Client: My target is argininosuccinate lyase from Acetobacteraceae: MRRRRLAILATAMLLSPLAAGGAQAQSRLDFSLANSTGYEINEVYVSPTSADAWGSDVLGQDTLPAGRATGIRFNPAASTCRWDMKVVYADGDTSEWRNLDLCRISRITLFWNRQAGTTRAVTE

The starting antibody Fv, numbered sequentially along each chain, is: VH: EVQLVESGGGLIQPGGSLRLSCAASGLTLSKSAMHWVRQAPGKGLEWVSVLGTKGNTFYADSVKGRFTISRNNSKNTLYLQMNSLRAEDTAIYYCARRDDFGLDSWGQGTLVTVSS VL: DIQMTQSPSSVSASVGDRVTITCRASQGISNKLAWYQQKPGKAPQLLIYAASRLQSGVPPRFSGSGSGTDFTLTITSLQPEDFASYYCQQSKIGQAITFGGGTKVEIK

Folding the sequences together gives this model.
């Protein structure tokens, strides 16, 4: 059930373009990840569902604070639509979502579901 | 092989201070959430503190304001600075690594005794 | 804080017996529950994670079940090396990690 991946794969790239005129090629897989859990997210991993290991933390040295969003960017050469995502919180707890159709999803918002005791992902 | 070795425990009077160390080998401390868990003699396990991979810290209410968790990445060593010690802080203190599964690696513990 | 109520606090049993230990959370924790085994004078060891998944090297006589608030650890045929203390533990984001009070399994 739980998946752990160590592969260095065709990868997501987290970008916050601060410089004018520095555009990167867009991928249809790119999406906005919004953190509405109320908790800081330390790490984000994405990998193709067909792969058997996670790549690098796409936040790099940064975190995704509660109430904030970030763009998750993909290598334009990436050709598959189905991806898994894992987030790691500051205390080491994790949440995973499998088989996300990133060819159709442009936004994922994470909410804390107190009744279930889990983080829910709402896709758009 | 992952190894965690705690040190720095001992006998101290109430109000005193101690610093515990947890030397790690077989893992890079900065890549895991690292925890302190304590166990009073004859009692159960009590979570104390966590240091997250990006430097964020959290503490049990019973130790907030008195204990500080930190690490030195170049020495691959986790610390627990304990100030204003009380008799109820008497325990074996374990360091533990959190992975996706839980606290999967534990040290053997170091005993702290707080008594007059 | 999430309170974990573990029972029984102790059980006397013989080799070959079935032992059942329960853990109840004061609010829903999904499957975010682990079980630990601790032998006297030793550090705890992770036994079961995600309520029902066995850690590597754990014998199949151990099993975990439950979700939400009610969880069970079962040992289906107790062996001499299983006489130990057992703890449940929850870890929910943004919450203090909480252990159950423990269950000591003793030889009858």
């Amino acid at each position: 059930m739980r998946r752990r991946r160590l592969a260095i794969l065709a990868t997501a790239m987290l970008l916050s373009p601060l410089a004018a005129g520095g555009a990167q090629a867009q991928s249809r897989l790119d999406f906005s990840l919004a953190n509405s859990t109320g908790y800081e997210i330390n790490e984000v991993y994405v990998s193709p569902t067909s792969a058997d290991a996670w790549g690098s933390d796409v936040l790099g040295q940064d975190t995704l604070p509660a109430g904030r969003a970030t763009g998750i960017r993909f290598n334009p050469a990436a050709s598959t639509c189905r991806w898994d995502m894992k987030v790691v919180y500051a205390d080491g707890d994790t949440s995973e979502w499998r088989n996300l159709d990133l060819c159709r999803i442009s936004r994922i918002t994470l909410f804390w579901n107190r009744q279930a005791g889990t983080t829910r992902a709402v896709t758009e | 092989e992952v190894q965690l070795v705690e040190s720095g425990g001992g006998l101290i009077q109430p109000g005193g201070s101690l610093r515990l160390s947890c030397a790690a080998s077989g893992l890079t401390l900065s890549k895991s959430a690292m925890h302190w868990v304590r166990q009073a003699p004859g009692k159960g396990l009590e979570w104390v503190s966590v240091l997250g991979t990006k430097g964020n810290t959290f503490y049990a209410d019973s130790v907030k304001g008195r204990f500080t968790i930190s690490r030195n990445n170049s020495k691959n060593t986790l610390y627990l600075q304990m100030n204003s010690l009380r008799a109820e802080d008497t325990a074996i203190y374990y360091c533990a690594r959190r992975d996706d599964f839980g606290l999967d690696s534990w040290g053997q513990g170091t005993l702290v005794t707080v008594s007059s | 804080d999430i309170q974990m109520t573990q029972s029984p606090s102790s059980v006397s049993a013989s080799v070959g017996d079935r032992v059942t230990i329960t853990c109840r959370a004061s609010q829903g924790i999904s499957n975010k529950l682990a079980w630990y085994q601790q032998k006297p004078g030793k550090a705890p060891q992770l036994l079961i994670y995600a309520a029902s998944r066995l850690q590597s090297g754990v014998p199949p006589r151990f099993s975990g079940s439950g979700s939400g608030t009610d969880f069970t650890l079962t040992i289906t045929s107790l062996q001499p090396e299983d006489f130990a203390s057992y703890y449940c533990q929850q870890s929910k984001i943004g919450q203090a990690i909480t252990f159950g009070g423990g269950t000591k399994v003793e030889i009858k």

How does it sit?

Consultant: Every structure and effect here comes from a computed prediction of the interface, not from measurement. VH K54 pairs with target D57, while VH T53 and N56 hydrogen-bond to the stretch from target E40 to E43. VH H35, V50 and F58 meet target A90 and D91. VH R98 and VL K32 form salt bridges with target D93, and VH D100 with target R4 and K86. VL K92 and I93 rest against target W112.

Client: Evaluate how VH R98S with VH D99L affects this binder.

Consultant: It probably underperforms the start by far. VH R98 lies against target G92 and D93, and serine has neither its reach nor its charge. VH D99 only grazes the target. The mutant has no reliable pose, and neither substitution can be blamed alone. The start remains the working design.

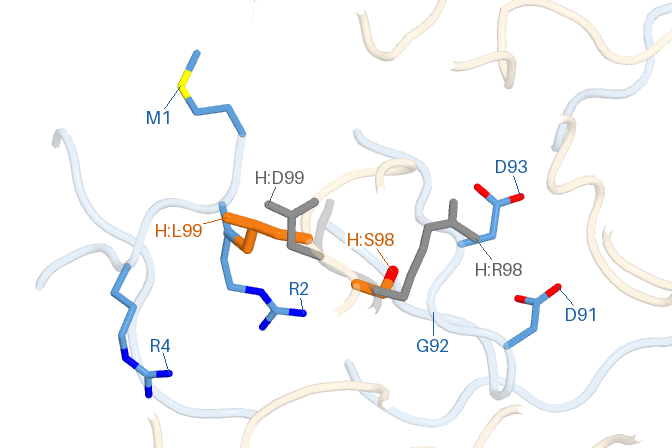
VH R98S and D99L near target M1, R2, R4 and D91 to D93, with old side chains gray, new ones orange and the target blue. In every panel, a dashed line is a polar contact in that particular model; the text follows the consensus of the predictions, so the two can differ.

Client: Is VH T53S with VH R98N harmful or helpful?

Consultant: Very harmful, by prediction. Serine keeps a hydroxyl like the one VH T53 offers target E43, but neutral asparagine cannot form a salt bridge with target D93. That loss is my suspect, though the new contacts are uncertain.

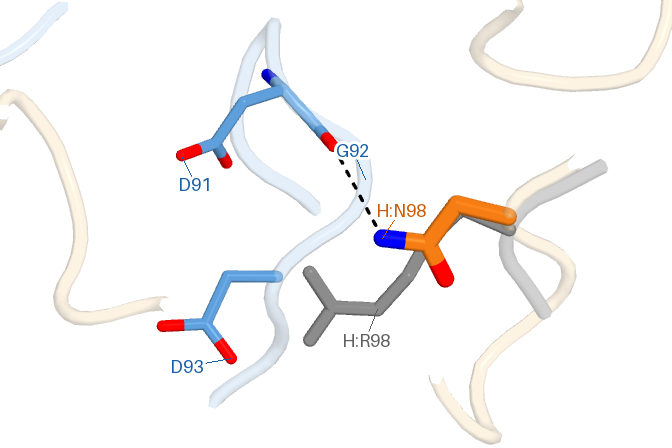
VH R98N beside target D91, G92 and D93.

Client: How should VH R98K rank against the working design?

Consultant: About level in predicted binding, so arginine stays. Lysine still touches target G92 but gives up the bridge to D93. I infer that a long, positive side chain near this acidic loop matters more than that particular bridge.

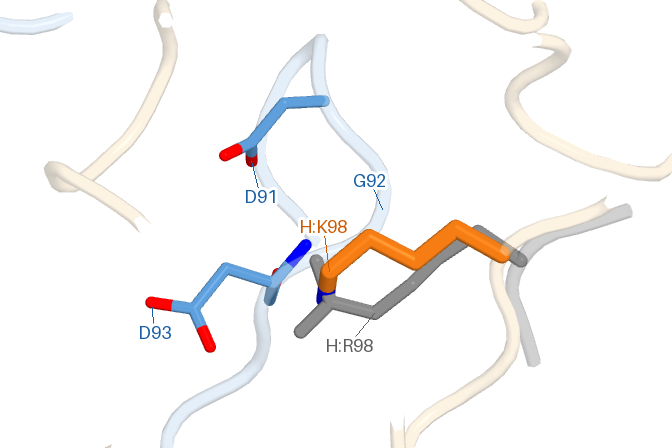
VH R98K with target D91, G92 and D93.

Client: Can you tell me whether VH N56Q with VH D99R damages the interface?

Consultant: Yes, predicted binding suffers. VH N56 hydrogen-bonds to target E40 and N42, and a longer amide may overshoot them. VH D99R reverses a charge near target R2 and R4. With no dependable pose, either explanation stays open.

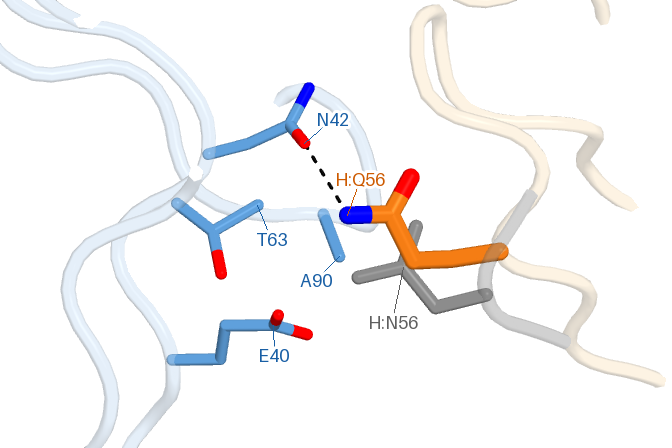
VH N56Q among target E40, N42, T63 and A90.

Client: Evaluate VH K54Q together with VH D100H.

Consultant: It probably falls far short of the working design, and cannot be placed with confidence. Besides pairing with target D57, VH K54 hydrogen-bonds to the backbone of target N42, G60 and D62. VH D100 pairs with target R4 and K86. Both sites lose their charge, so either could be responsible.

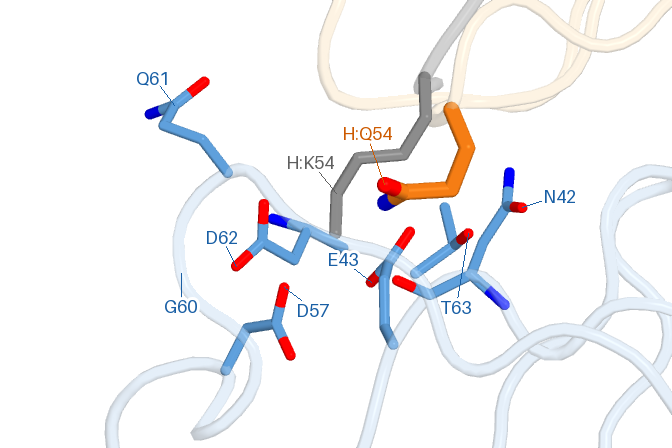
VH K54Q, laid onto the earlier pose, near target N42, D57, G60 and D62.

Client: Does VH K54Y alone help or harm?

Consultant: It is predicted to do great harm, leaving no trustworthy pose. Lysine's ammonium group can serve several backbone carbonyls while balancing target D57. A bulky, neutral ring presumably cannot do that job.

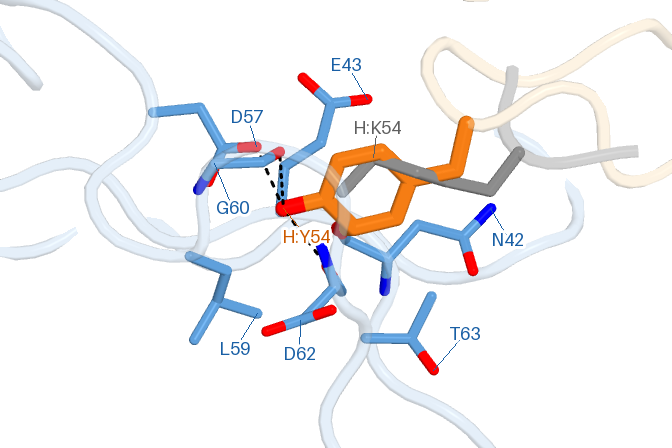
VH K54Y near target N42, D57, G60 and D62.

Client: Where does VH R98P with VH D100P rank?

Consultant: Far below the working design in modelled binding. The side chains that pair with target D93, R4 and K86 disappear, and two prolines may also distort CDR-H3. No clear pose emerges to separate these effects.

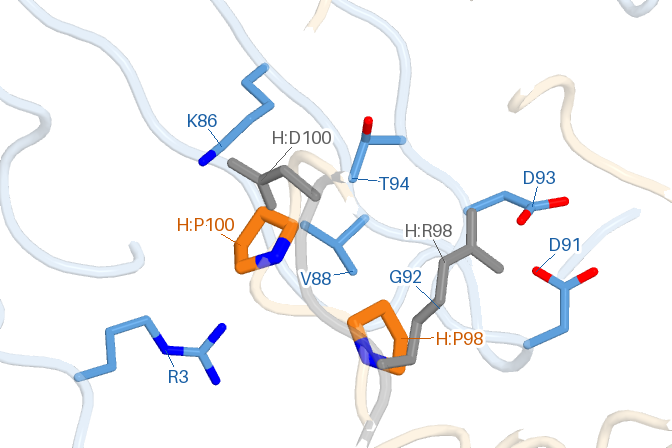
VH R98P and D100P near target K86, G92, D93 and T94.

Client: Would VH R98Q with VL S30D damage the interface?

Consultant: Yes, binding is expected to suffer badly, and the new contacts are unresolved. VL S30 only brushes target A116 to T118. Glutamine keeps some of VH R98's length without its charge, which fits a need for positive charge near target D93, although the added aspartate may contribute.

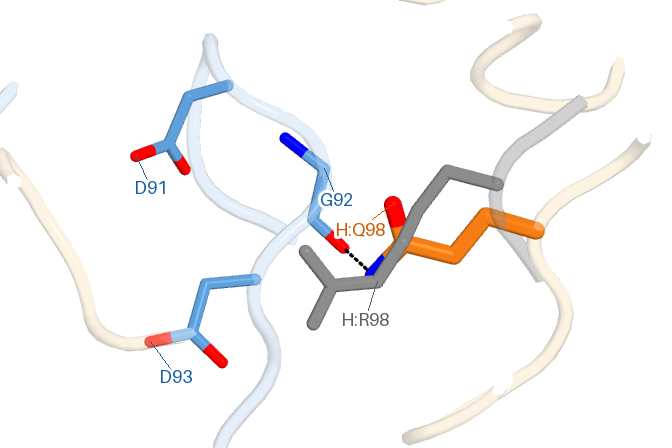
VH R98Q facing target D91, G92 and D93.

Client: Evaluate VL K92R against the working design.

Consultant: It probably outperforms it. Arginine keeps lysine's contact with target W112 and also reaches G117. Its broad, flat guanidinium group plausibly covers this surface beside the tryptophan better. This mutant becomes the working design.

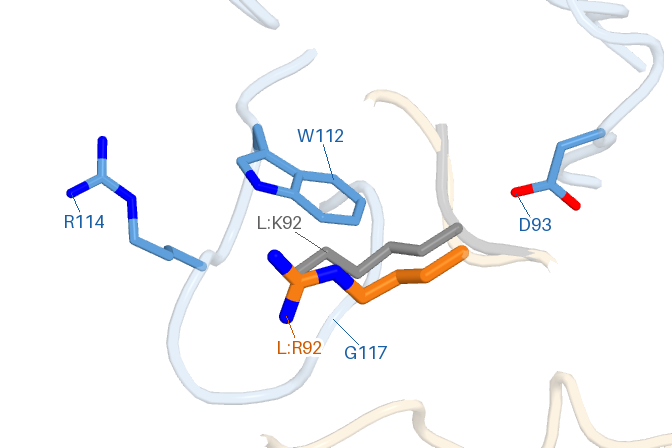
VL K92R near target D93, W112, R114 and G117.

Client: Is adding VH H35Y and VL I93R harmful or helpful?

Consultant: Helpful, the prediction says, and both carry forward. VL R93 preserves isoleucine's packing against target Y39, Y89, D93 and W112, and its backbone hydrogen bond to D93. Its charged tip adds a salt bridge with target D93 and hydrogen bonds to Y89, S95 and T119.

VH H35 hardly reaches target D91 in the previous working design, whereas tyrosine hydrogen-bonds to its backbone. Elsewhere, VH T53 settles against target E43, and VL S30 loses a backbone bond to target A116. The arginine's gains look richer, but the credit may be shared.

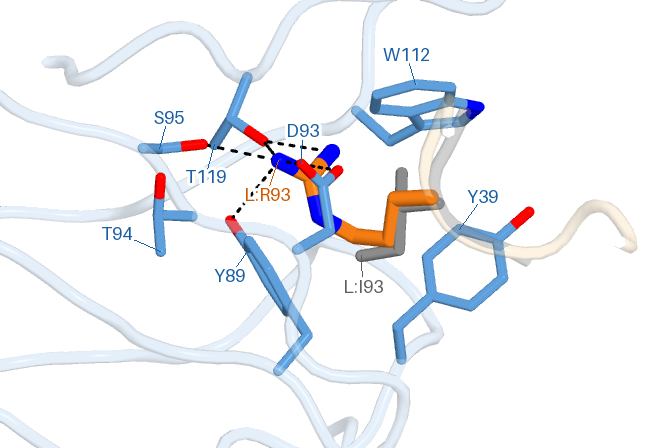
VL I93R among target Y39, Y89, D93, S95, W112 and T119.

Client: How should VH G52Y be ranked?

Consultant: Far below the working design in predicted binding, without a reliable pose. The glycine lies just at the edge of target N42 and A90. A large ring there may crowd CDR-H2 away from its partners.

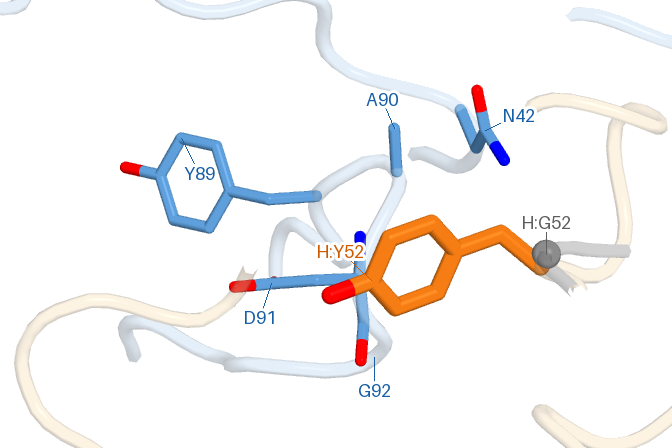
VH G52Y, laid onto the earlier pose, near target N42 and Y89 to G92.

Client: Can you say whether VH T53N with VL S91T damages the interface?

Consultant: No, it likely benefits modelled binding, and both join the working design. VH T53 bonds to target N42 and E43 at this stage, while asparagine keeps only N42. VL position 91 skims target D93 either way, and VH R98 loses a hydrogen bond to the target D91 backbone. These contacts do not explain the gain.

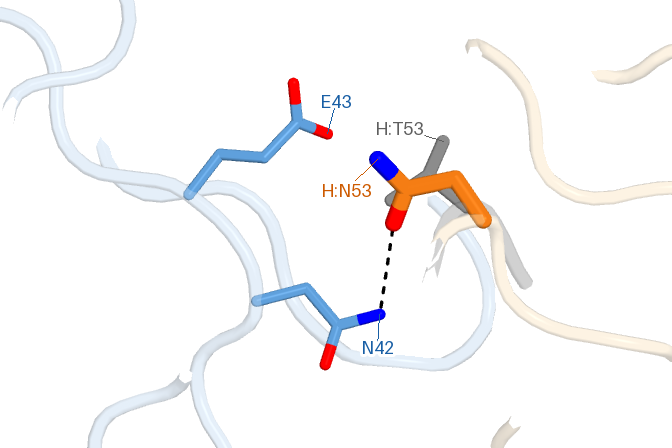
VH T53N beside target N42 and E43.

Client: Evaluate the effect of VH D99Y.

Consultant: It probably underperforms by a wide margin. Aspartate grazes target G92, and tyrosine merely grazes target R2. However, neighbouring VH D100 loses its bridge to target K86 and its packing against T94, suggesting that the substitution disturbs the loop.

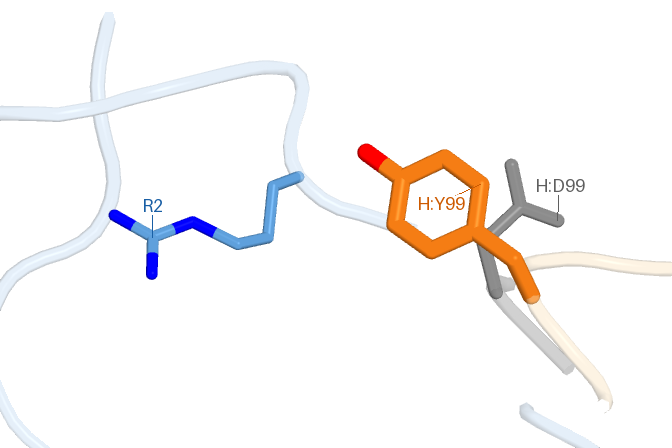
VH D99Y near target R2.

Client: Is VL R93N harmful or helpful?

Consultant: Harmful, by prediction, so arginine stays. Asparagine retains the backbone bond and most packing, but loses target Y39, the D93 salt bridge, and the hydrogen bonds to Y89, S95 and T119. This lone substitution supports a role for arginine's reach and charged tip.

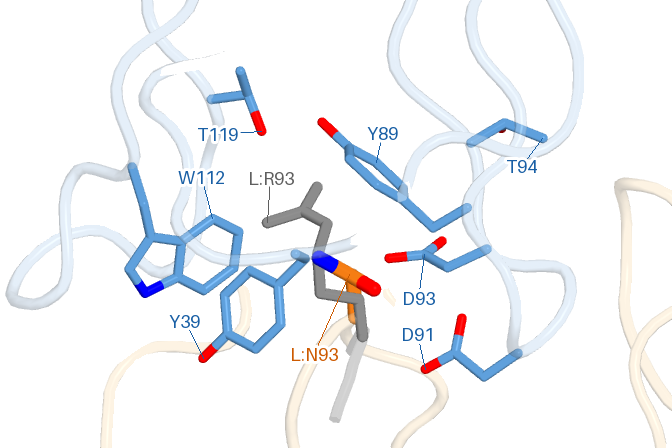
VL R93N among target Y39, Y89, D93, W112 and T119.

Client: Which design is best overall?

Consultant: The one carrying VH H35Y and T53N with VL S91T, K92R and I93R. Its predicted binding is far better than the start's, with moderate confidence in the interface. Its sequence is: VH: EVQLVESGGGLIQPGGSLRLSCAASGLTLSKSAMYWVRQAPGKGLEWVSVLGNKGNTFYADSVKGRFTISRNNSKNTLYLQMNSLRAEDTAIYYCARRDDFGLDSWGQGTLVTVSS VL: DIQMTQSPSSVSASVGDRVTITCRASQGISNKLAWYQQKPGKAPQLLIYAASRLQSGVPPRFSGSGSGTDFTLTITSLQPEDFASYYCQQTRRGQAITFGGGTKVEIK

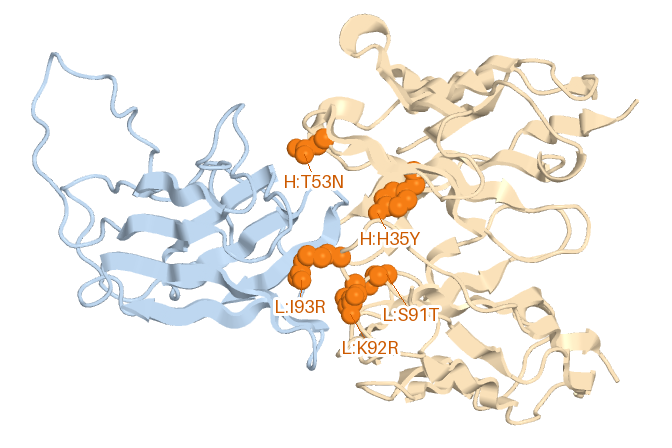
The final complex, with the target pale blue, the binder pale orange and substituted side chains as orange spheres.

Client: What does this target want from a binder?

Consultant: The predictions favor long, positive side chains facing its acidic and aromatic patches: lysine at VH 54 for target D57 and the nearby backbone, arginine or lysine at VH 98 near target D93, and arginines at VL 92 and 93 against target W112. They also support keeping VH D100 for target K86, VH N56 for target E40 and N42, and VH Y35 for target D91, though those positions change only in paired substitutions. They disfavor tyrosine at VH 52, 54 or 99, a short amide at VL 93 and, on paired evidence, neutral residues at VH 98 or prolines in CDR-H3.